The target was the class IV adenylate cyclase from a Phycisphaerae bacterium.

Target sequence: MPIEIEAKLSVPDLDVVRARLRELGAAPLGSCLETNTFFDSEDRSLLAADEGLRLRKRVDTETNETKYIITYKGARQHGQLKSRDEVECGVDNDRNAMTLLSRLGFLRTLSFEKRRESWKFGGCSVELDLLPHLGTFVEIEGPSEAAILKVRDQLQLSERPLVKASYIALLMTHLQDRGDTSRTVTFENVAK

Starting minibinder sequence: DDSFFNDDLFMEYLLEMYLKAKARKDGGDDDDDDDDDFNFNFSDEELARLEAILERWLRRKQQ

The two are predicted to dock like this:
Amino acid sequence: MPIEIEAKLSVPDLDVVRARLRELGAAPLGSCLETNTFFDSEDRSLLAADEGLRLRKRVDTETNETKYIITYKGARQHGQLKSRDEVECGVDNDRNAMTLLSRLGFLRTLSFEKRRESWKFGGCSVELDLLPHLGTFVEIEGPSEAAILKVRDQLQLSERPLVKASYIALLMTHLQDRGDTSRTVTFENVAK
Amino acid sequence: DDSFFNDDLFMEYLLEMYLKAKARKDGGDDDDDDDDDFNFNFSDEELARLEAILERWLRRKQQ
């Protein structure tokens, strides 16, 4: 897999970005609902080691095909080209996977939904994301900063604020800021 | 559910996240690579927001 880098932008309206992608002749790749559950030990050993563990449920919104993927990411390696050891394994269902991880000593830190609509444009992946509480974002992933900035400019997003924090970090911060003790974040719960 | 972090563990997680992000910025290792859902980089504004939240929590614990 080639090395890809990413920019995340907060945007007010995904419909505007989607219309612009259509005008530019970008290729739609589909959409999904993800449920992302993150894990660590009670003493936070993964965070301390700059490691990560996630179970993702991914439901294709057109076909309802469902996939479950466990991902381990190792510590970020110091150097000119940043990389992490990444290991992924598909599993049959999320309930048994969570039980297995629990028996091995992992607790869930946060679980949250994300809607993602995927596009290909300018040699980059362009992801239109909607998250409960946080709103709407565009992620541009590509082979170089120059490619990403060009796509950003073509999408007329040059003035949008860059977001450095991951979605899980933003959600944890948001929940604590509001005194919200929920740890499963869904679109249904926010709409109520 | 017993399999989630309780509130104290959740706050300890946030605190450790903040400390690691602060150390990275102070050490000049602030990386703009956002390709990782596990990346705990923060902009200055994002980090200040987290700091304020943690300061409120720590004040409550002292009481």

Nothing was tested in the laboratory; all structures and effects on binding were predicted by a model.

Step 1 combined F4W, F5Y and D33S, which were predicted to leave the binder about as able to bind as its parent, the starting design. In the binder's N-terminal loop, W4 kept the target's R108, L110 and R183 and traded S111 for T109. Y5 added a hydrogen bond to the target's S41 backbone but lost R44. In the binder's acidic loop, S33 gained a backbone bond to the target's E6. Both aromatic replacements seemed tolerated, but the parent was kept.

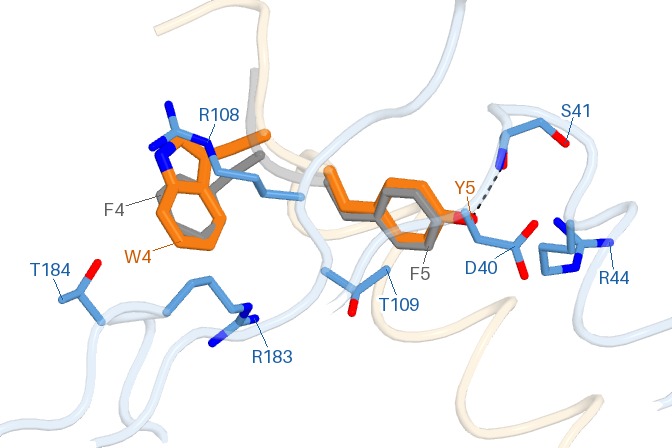
F5Y and F4W near target S41, R108 and R183, with old side chains gray, new ones orange and target residues blue. Dashes in these pictures mark polar contacts in a single prediction; only those that persist from model to model count as bonds in the text.

Step 2 tested F4I, F10W and R49M, and the variant's predicted binding was weaker than the parent's. F4 had touched the target's R108, L110, S111 and R183, whereas the smaller I4 reached only R108. M49, in the binder's second helix, lost arginine's salt bridge to the target's D177. W10, in the first helix, added contacts with the target's T109 and L110, which apparently did not compensate.

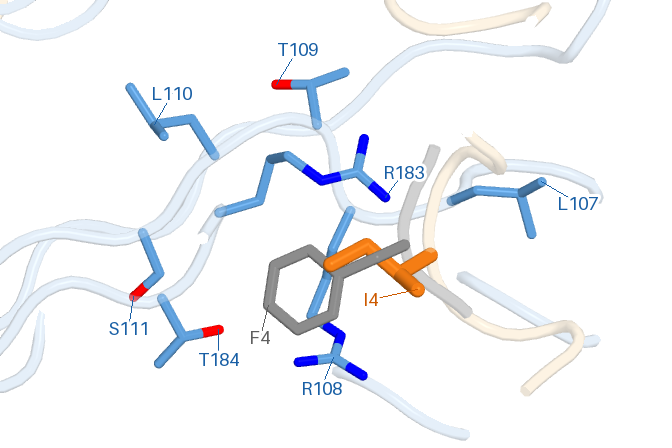
F4I with target R108, L110, S111 and R183.

In step 3, the model indicated that S3E with F38P likely diminished binding. E3 kept the backbone bond to the target's R108 but lost serine's additional hydrogen bond. The binder's loop residue F38 had nestled among the target's F38, G52, L53, R54 and K73. Proline retained only the first of these, adding I168 and a backbone bond to R76, and was probably too small and rigid for the site.

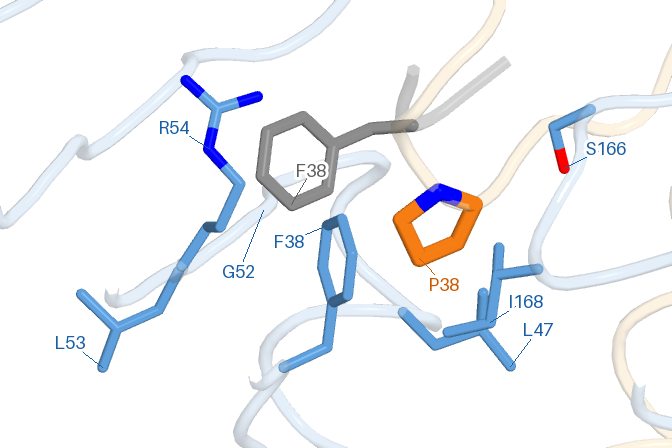
F38P with target F38, G52, L53 and R54.

Step 4, D2P with F5Y, looked like a wash in the prediction. D2 had only grazed the target's L107, while P2 rested against M98, S102 and R108. Y5 again bonded to the target's S41 backbone. However, the binder's D1 and S3 each lost a polar link to the target's R108, perhaps offsetting these gains, and the parent stayed.

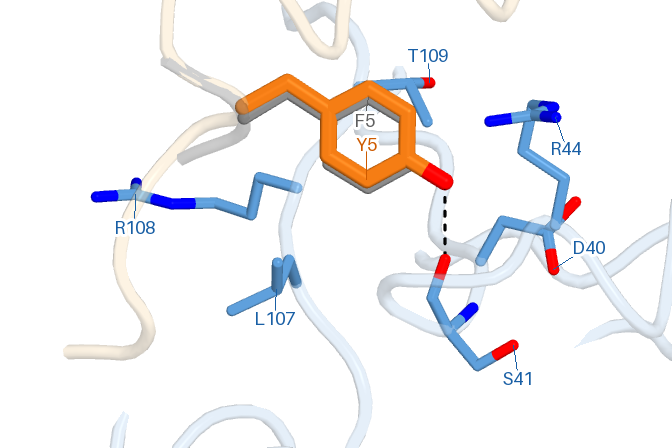
F5Y with target D40, S41, L107 and T109.

Step 5 introduced F5L, L9Q and M17Q, which were expected to leave the binder far less able to bind. L5 held the target's L107, T109 and R108 backbone but no longer reached D40, S41 or R44. In the first helix, Q9 hydrogen-bonded to the target's E42, and Q17 shifted from the target's A169 to L47. Losing one ring and two nonpolar side chains plausibly thinned the hydrophobic interface, although no swap was tested alone.

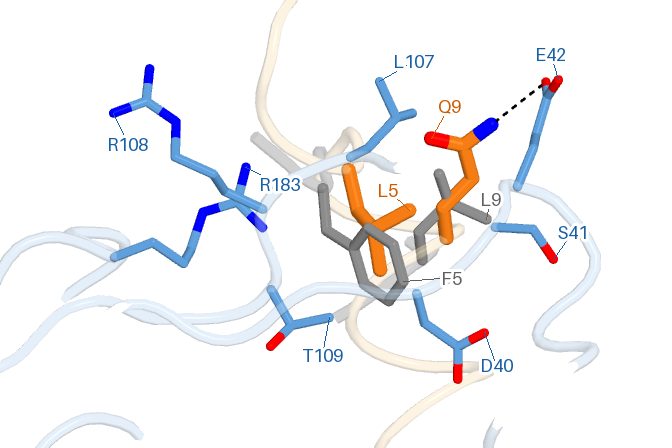
F5L and L9Q with target D40, S41, E42 and T109.

Step 6 assessed D34R and D35K, and the variant was computed to bind about as strongly as the parent. R34 moved from the target's E6 to K82, bonding to its backbone. D35 had sat near the target's acidic E6 and E141; K35 formed a salt bridge with E141 but approached the positive R116. Exchanging one repulsion for another may explain why nothing was gained, and neither swap was retained.

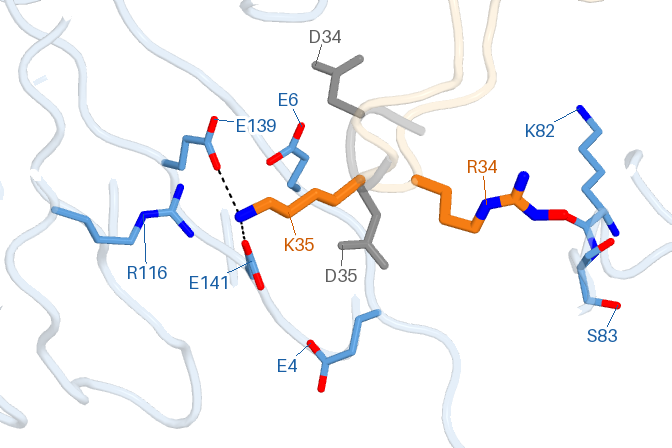
D35K and D34R with target E6, K82, R116 and E141.

According to the model, the step 7 swaps F5Y, E16L and D36N likely enhanced binding. E16, in the first helix, had formed a salt bridge with the target's R44 and touched L47, whereas L16 lay against R44, L47 and A48, a largely nonpolar patch suited to leucine. Y5 repeated its bond to the target's S41. N36 gave up salt bridges to the target's K73 and R84 and rested by E6, where a neutral side chain would avoid repulsion. Since F5Y had appeared in two neutral variants, the other swaps or the combination probably mattered. All three entered the new parent.

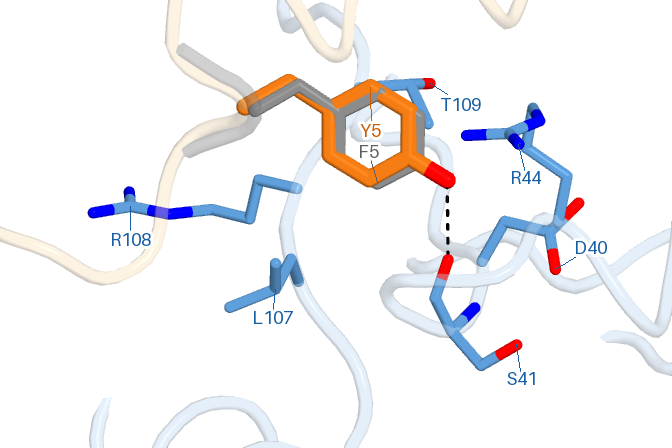
F5Y with target S41, R44, L107 and T109.

Step 8, E12D with R49K, looked like a predicted improvement. In the parent, E12 had merely touched the target's R44, and the shorter D12 restored a salt bridge there. K49 lost arginine's contact with the target's T173 and its bridge to D177, while the binder's D33 gained a bridge to the target's R84. The new charge pairs may have outweighed the lost one. Both swaps were carried forward.

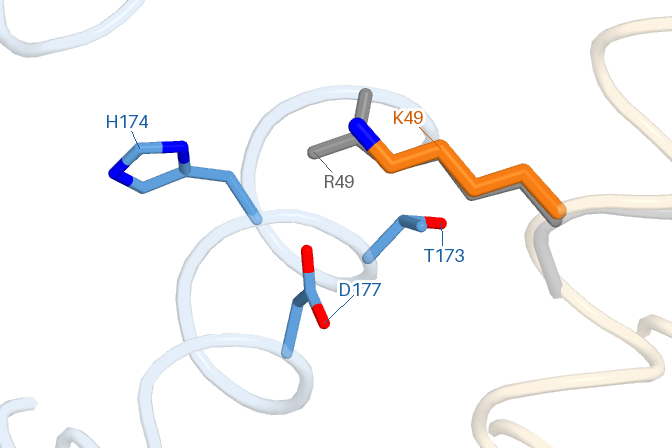
R49K with target T173, H174 and D177.

Step 9 paired D33S with F38P, which was predicted to leave the binder much less able to bind. S33 surrendered the target's R76 and R84. P38 again lost the target's G52, L53, R54 and K73, along with T71, and the neighbouring binder residue D37 lost its bridge to the target's R56. The echo of step 3 pointed toward proline, though D33 now also had a salt bridge to lose.

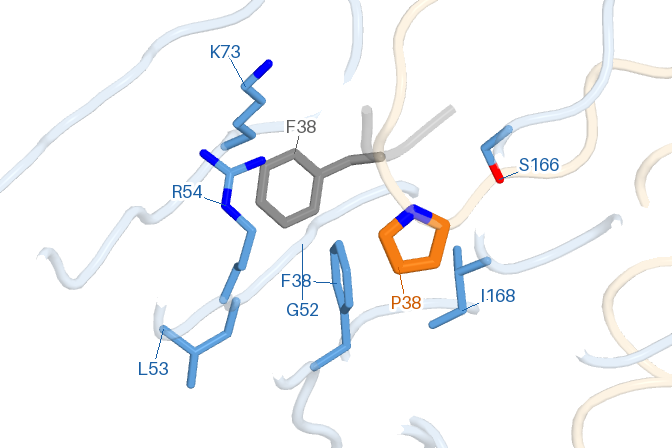
F38P with target F38, G52, L53, R54 and K73.

Step 10 examined S3E and F40G, and modelled binding was far weaker than the parent's. E3 again retained only the backbone bond to the target's R108. The binder's loop residue F40 had covered the target's L47, I168 and A169, whereas glycine only brushed S166. Removing the ring probably exposed this hydrophobic patch and loosened the loop.

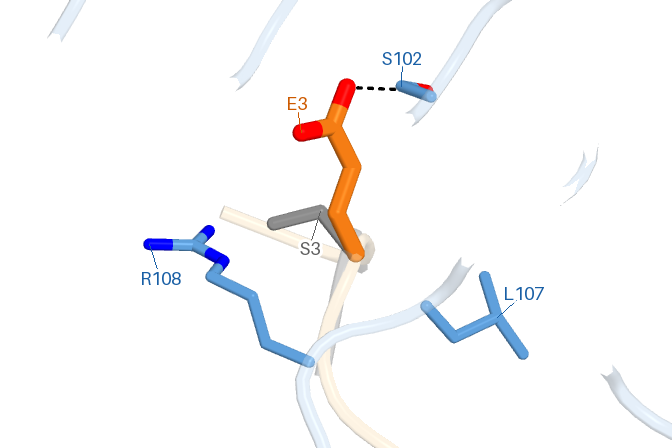
S3E with target S102, L107 and R108.

For step 11, the model suggested that S3E with D33S sharply diminished binding. E3 lost both of serine's bonds to the target's R108, and S33 again lost the target's R76 and R84. Both large rings, the binder's F38 and F40, were present, so these smaller polar residues also appeared to matter. D33S had been tolerated in step 1, before that aspartate had a salt bridge.

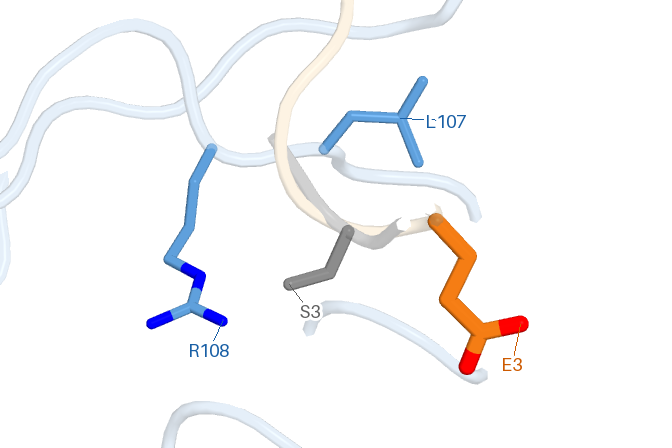
S3E with target L107 and R108.

Step 12, D2N with Y13D, looked like a large step backward in the prediction. N2 gained hydrogen bonds to the target's M98 and R108. Y13, in the first helix, had spanned the target's D40, R44, L47, T109 and M172, but aspartate reached only R44 and L47. A short, charged side chain was probably a poor substitute in this partly hydrophobic site.

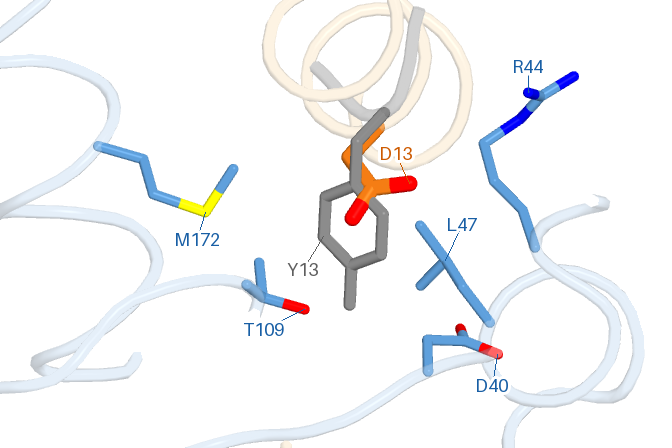
Y13D with target D40, R44, L47, T109 and M172.

Step 13 combined F4W, D30E and F38P, which were expected to leave the binder far less able to bind. W4 made the same contacts as in step 1. E30 lost aspartate's salt bridge and backbone bond to the target's K164, and P38 withdrew almost entirely from the target. These two loop losses were likelier causes than the previously tolerated tryptophan.

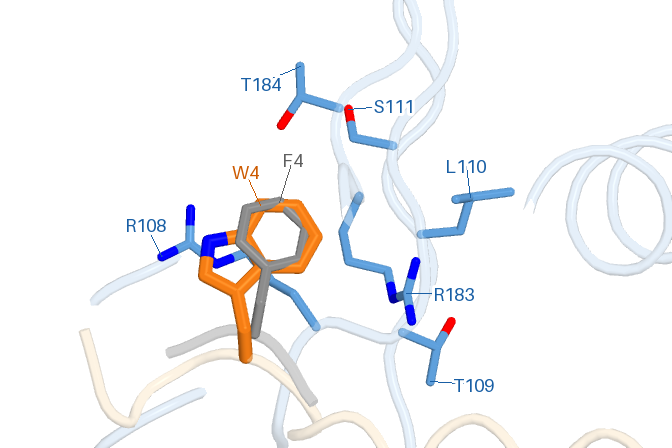
F4W with target R108, T109, L110 and R183.

Step 14 assessed D2N and D12Y, and computed binding fell far below the parent's. N2 gained a backbone bond to the target's R108. Y12 still touched the target's R44 but could not form a salt bridge, consistent with a preference for an acid there. Because D2N also appeared in step 12, it could have contributed to both declines, although its contacts offered no explanation.

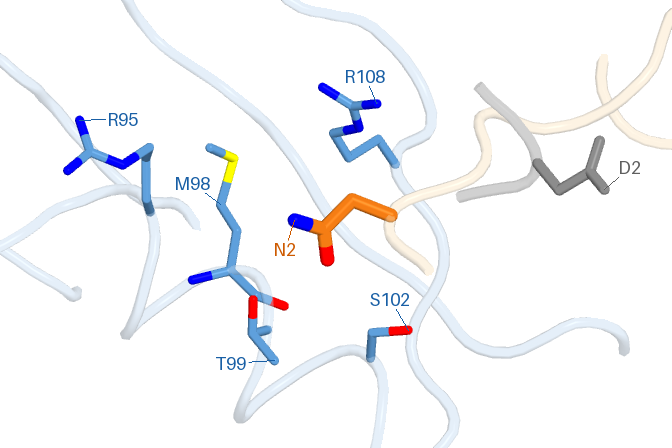
D2N with target M98, S102 and R108, the old binder laid onto the new pose.

In step 15, the model indicated that S3E, F4W and N36D likely diminished binding. E3 this time formed a salt bridge with the target's R108, and W4 kept all of phenylalanine's partners. D36 paired with the target's R116 but sat close to the acidic E6 and E139. That repulsion may have been costly, although every variant containing S3E had also fared worse than its parent.

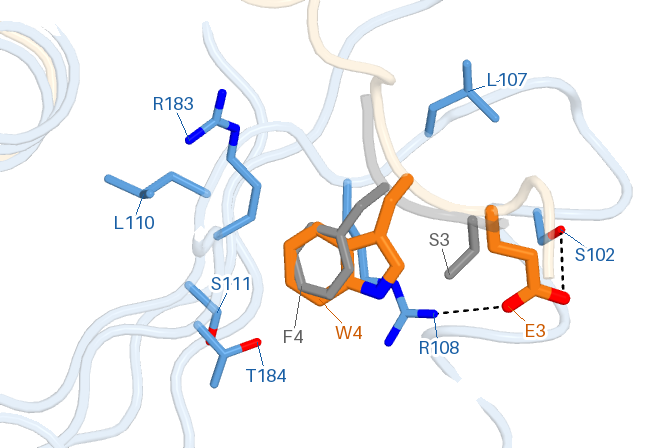
F4W and S3E with target R108, L110, S111 and R183.

Step 16, D30N with D37I, looked like a predicted setback. N30 made no lasting contact in place of aspartate's links to the target's K164. I37 touched the target's R54 but lost the salt bridges to R54 and R56. These basic residues appeared to favor acidic partners, even though D37 had lain near the target's E139.

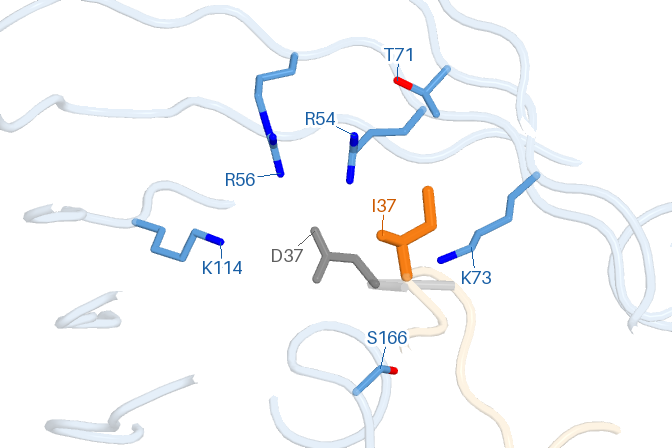
D37I with target R54, R56 and K73.

Step 17 introduced D35K and I53F, which were predicted to leave the binder far less able to bind. The model could not place this variant reliably, so its contacts were unknown. D35 had only skimmed the target's K73, while I53, in the second helix, had fitted against T173, Q176 and D177. Since D35K had been tolerated in step 6, the bulkier F53 was a tentative suspect.

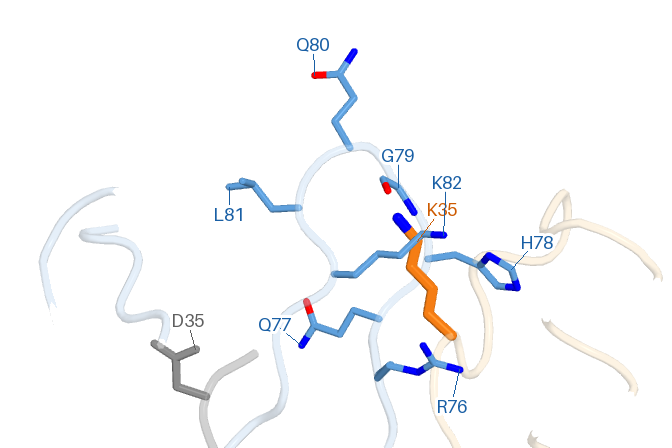
D35K with target R76, Q77 and K82, the variant laid onto the earlier design's pose.

The best design overall came from step 8 and carried F5Y, E12D, E16L, D36N and R49K. It was predicted to bind better than the start, with a confidently modelled interface.

Final sequence: DDSFYNDDLFMDYLLLMYLKAKARKDGGDDDDDDDNDFNFNFSDEELAKLEAILERWLRRKQQ

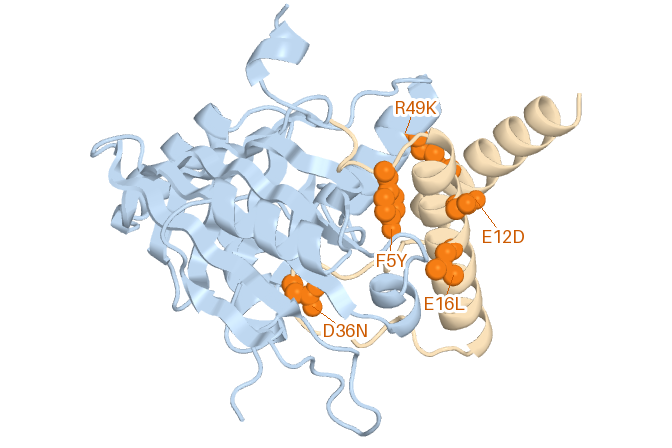
The final complex, with the target pale blue, the binder pale orange and side chains differing from the start as orange spheres.

Although swaps were always tested in groups, the predictions favored aromatic side chains at binder positions 4 and 5 around the target's R108–L110, at 13 between R44 and M172, at 38 beside G52–R54, and at 40 over L47, I168 and A169. They also favored binder L16 against the target's L47 and A48, M17 against A169, and I53 against T173–D177. Among polar residues, they favored serine at binder position 3, a neutral amide at 36, and aspartates at 12, 30, 33 and 37, facing the target's R44, K164, R84 and R54/R56, respectively. They argued against shrinking the aromatic anchors, removing those paired charges, placing glutamate at 3 or asparagine at 2 and, more tentatively, enlarging position 53.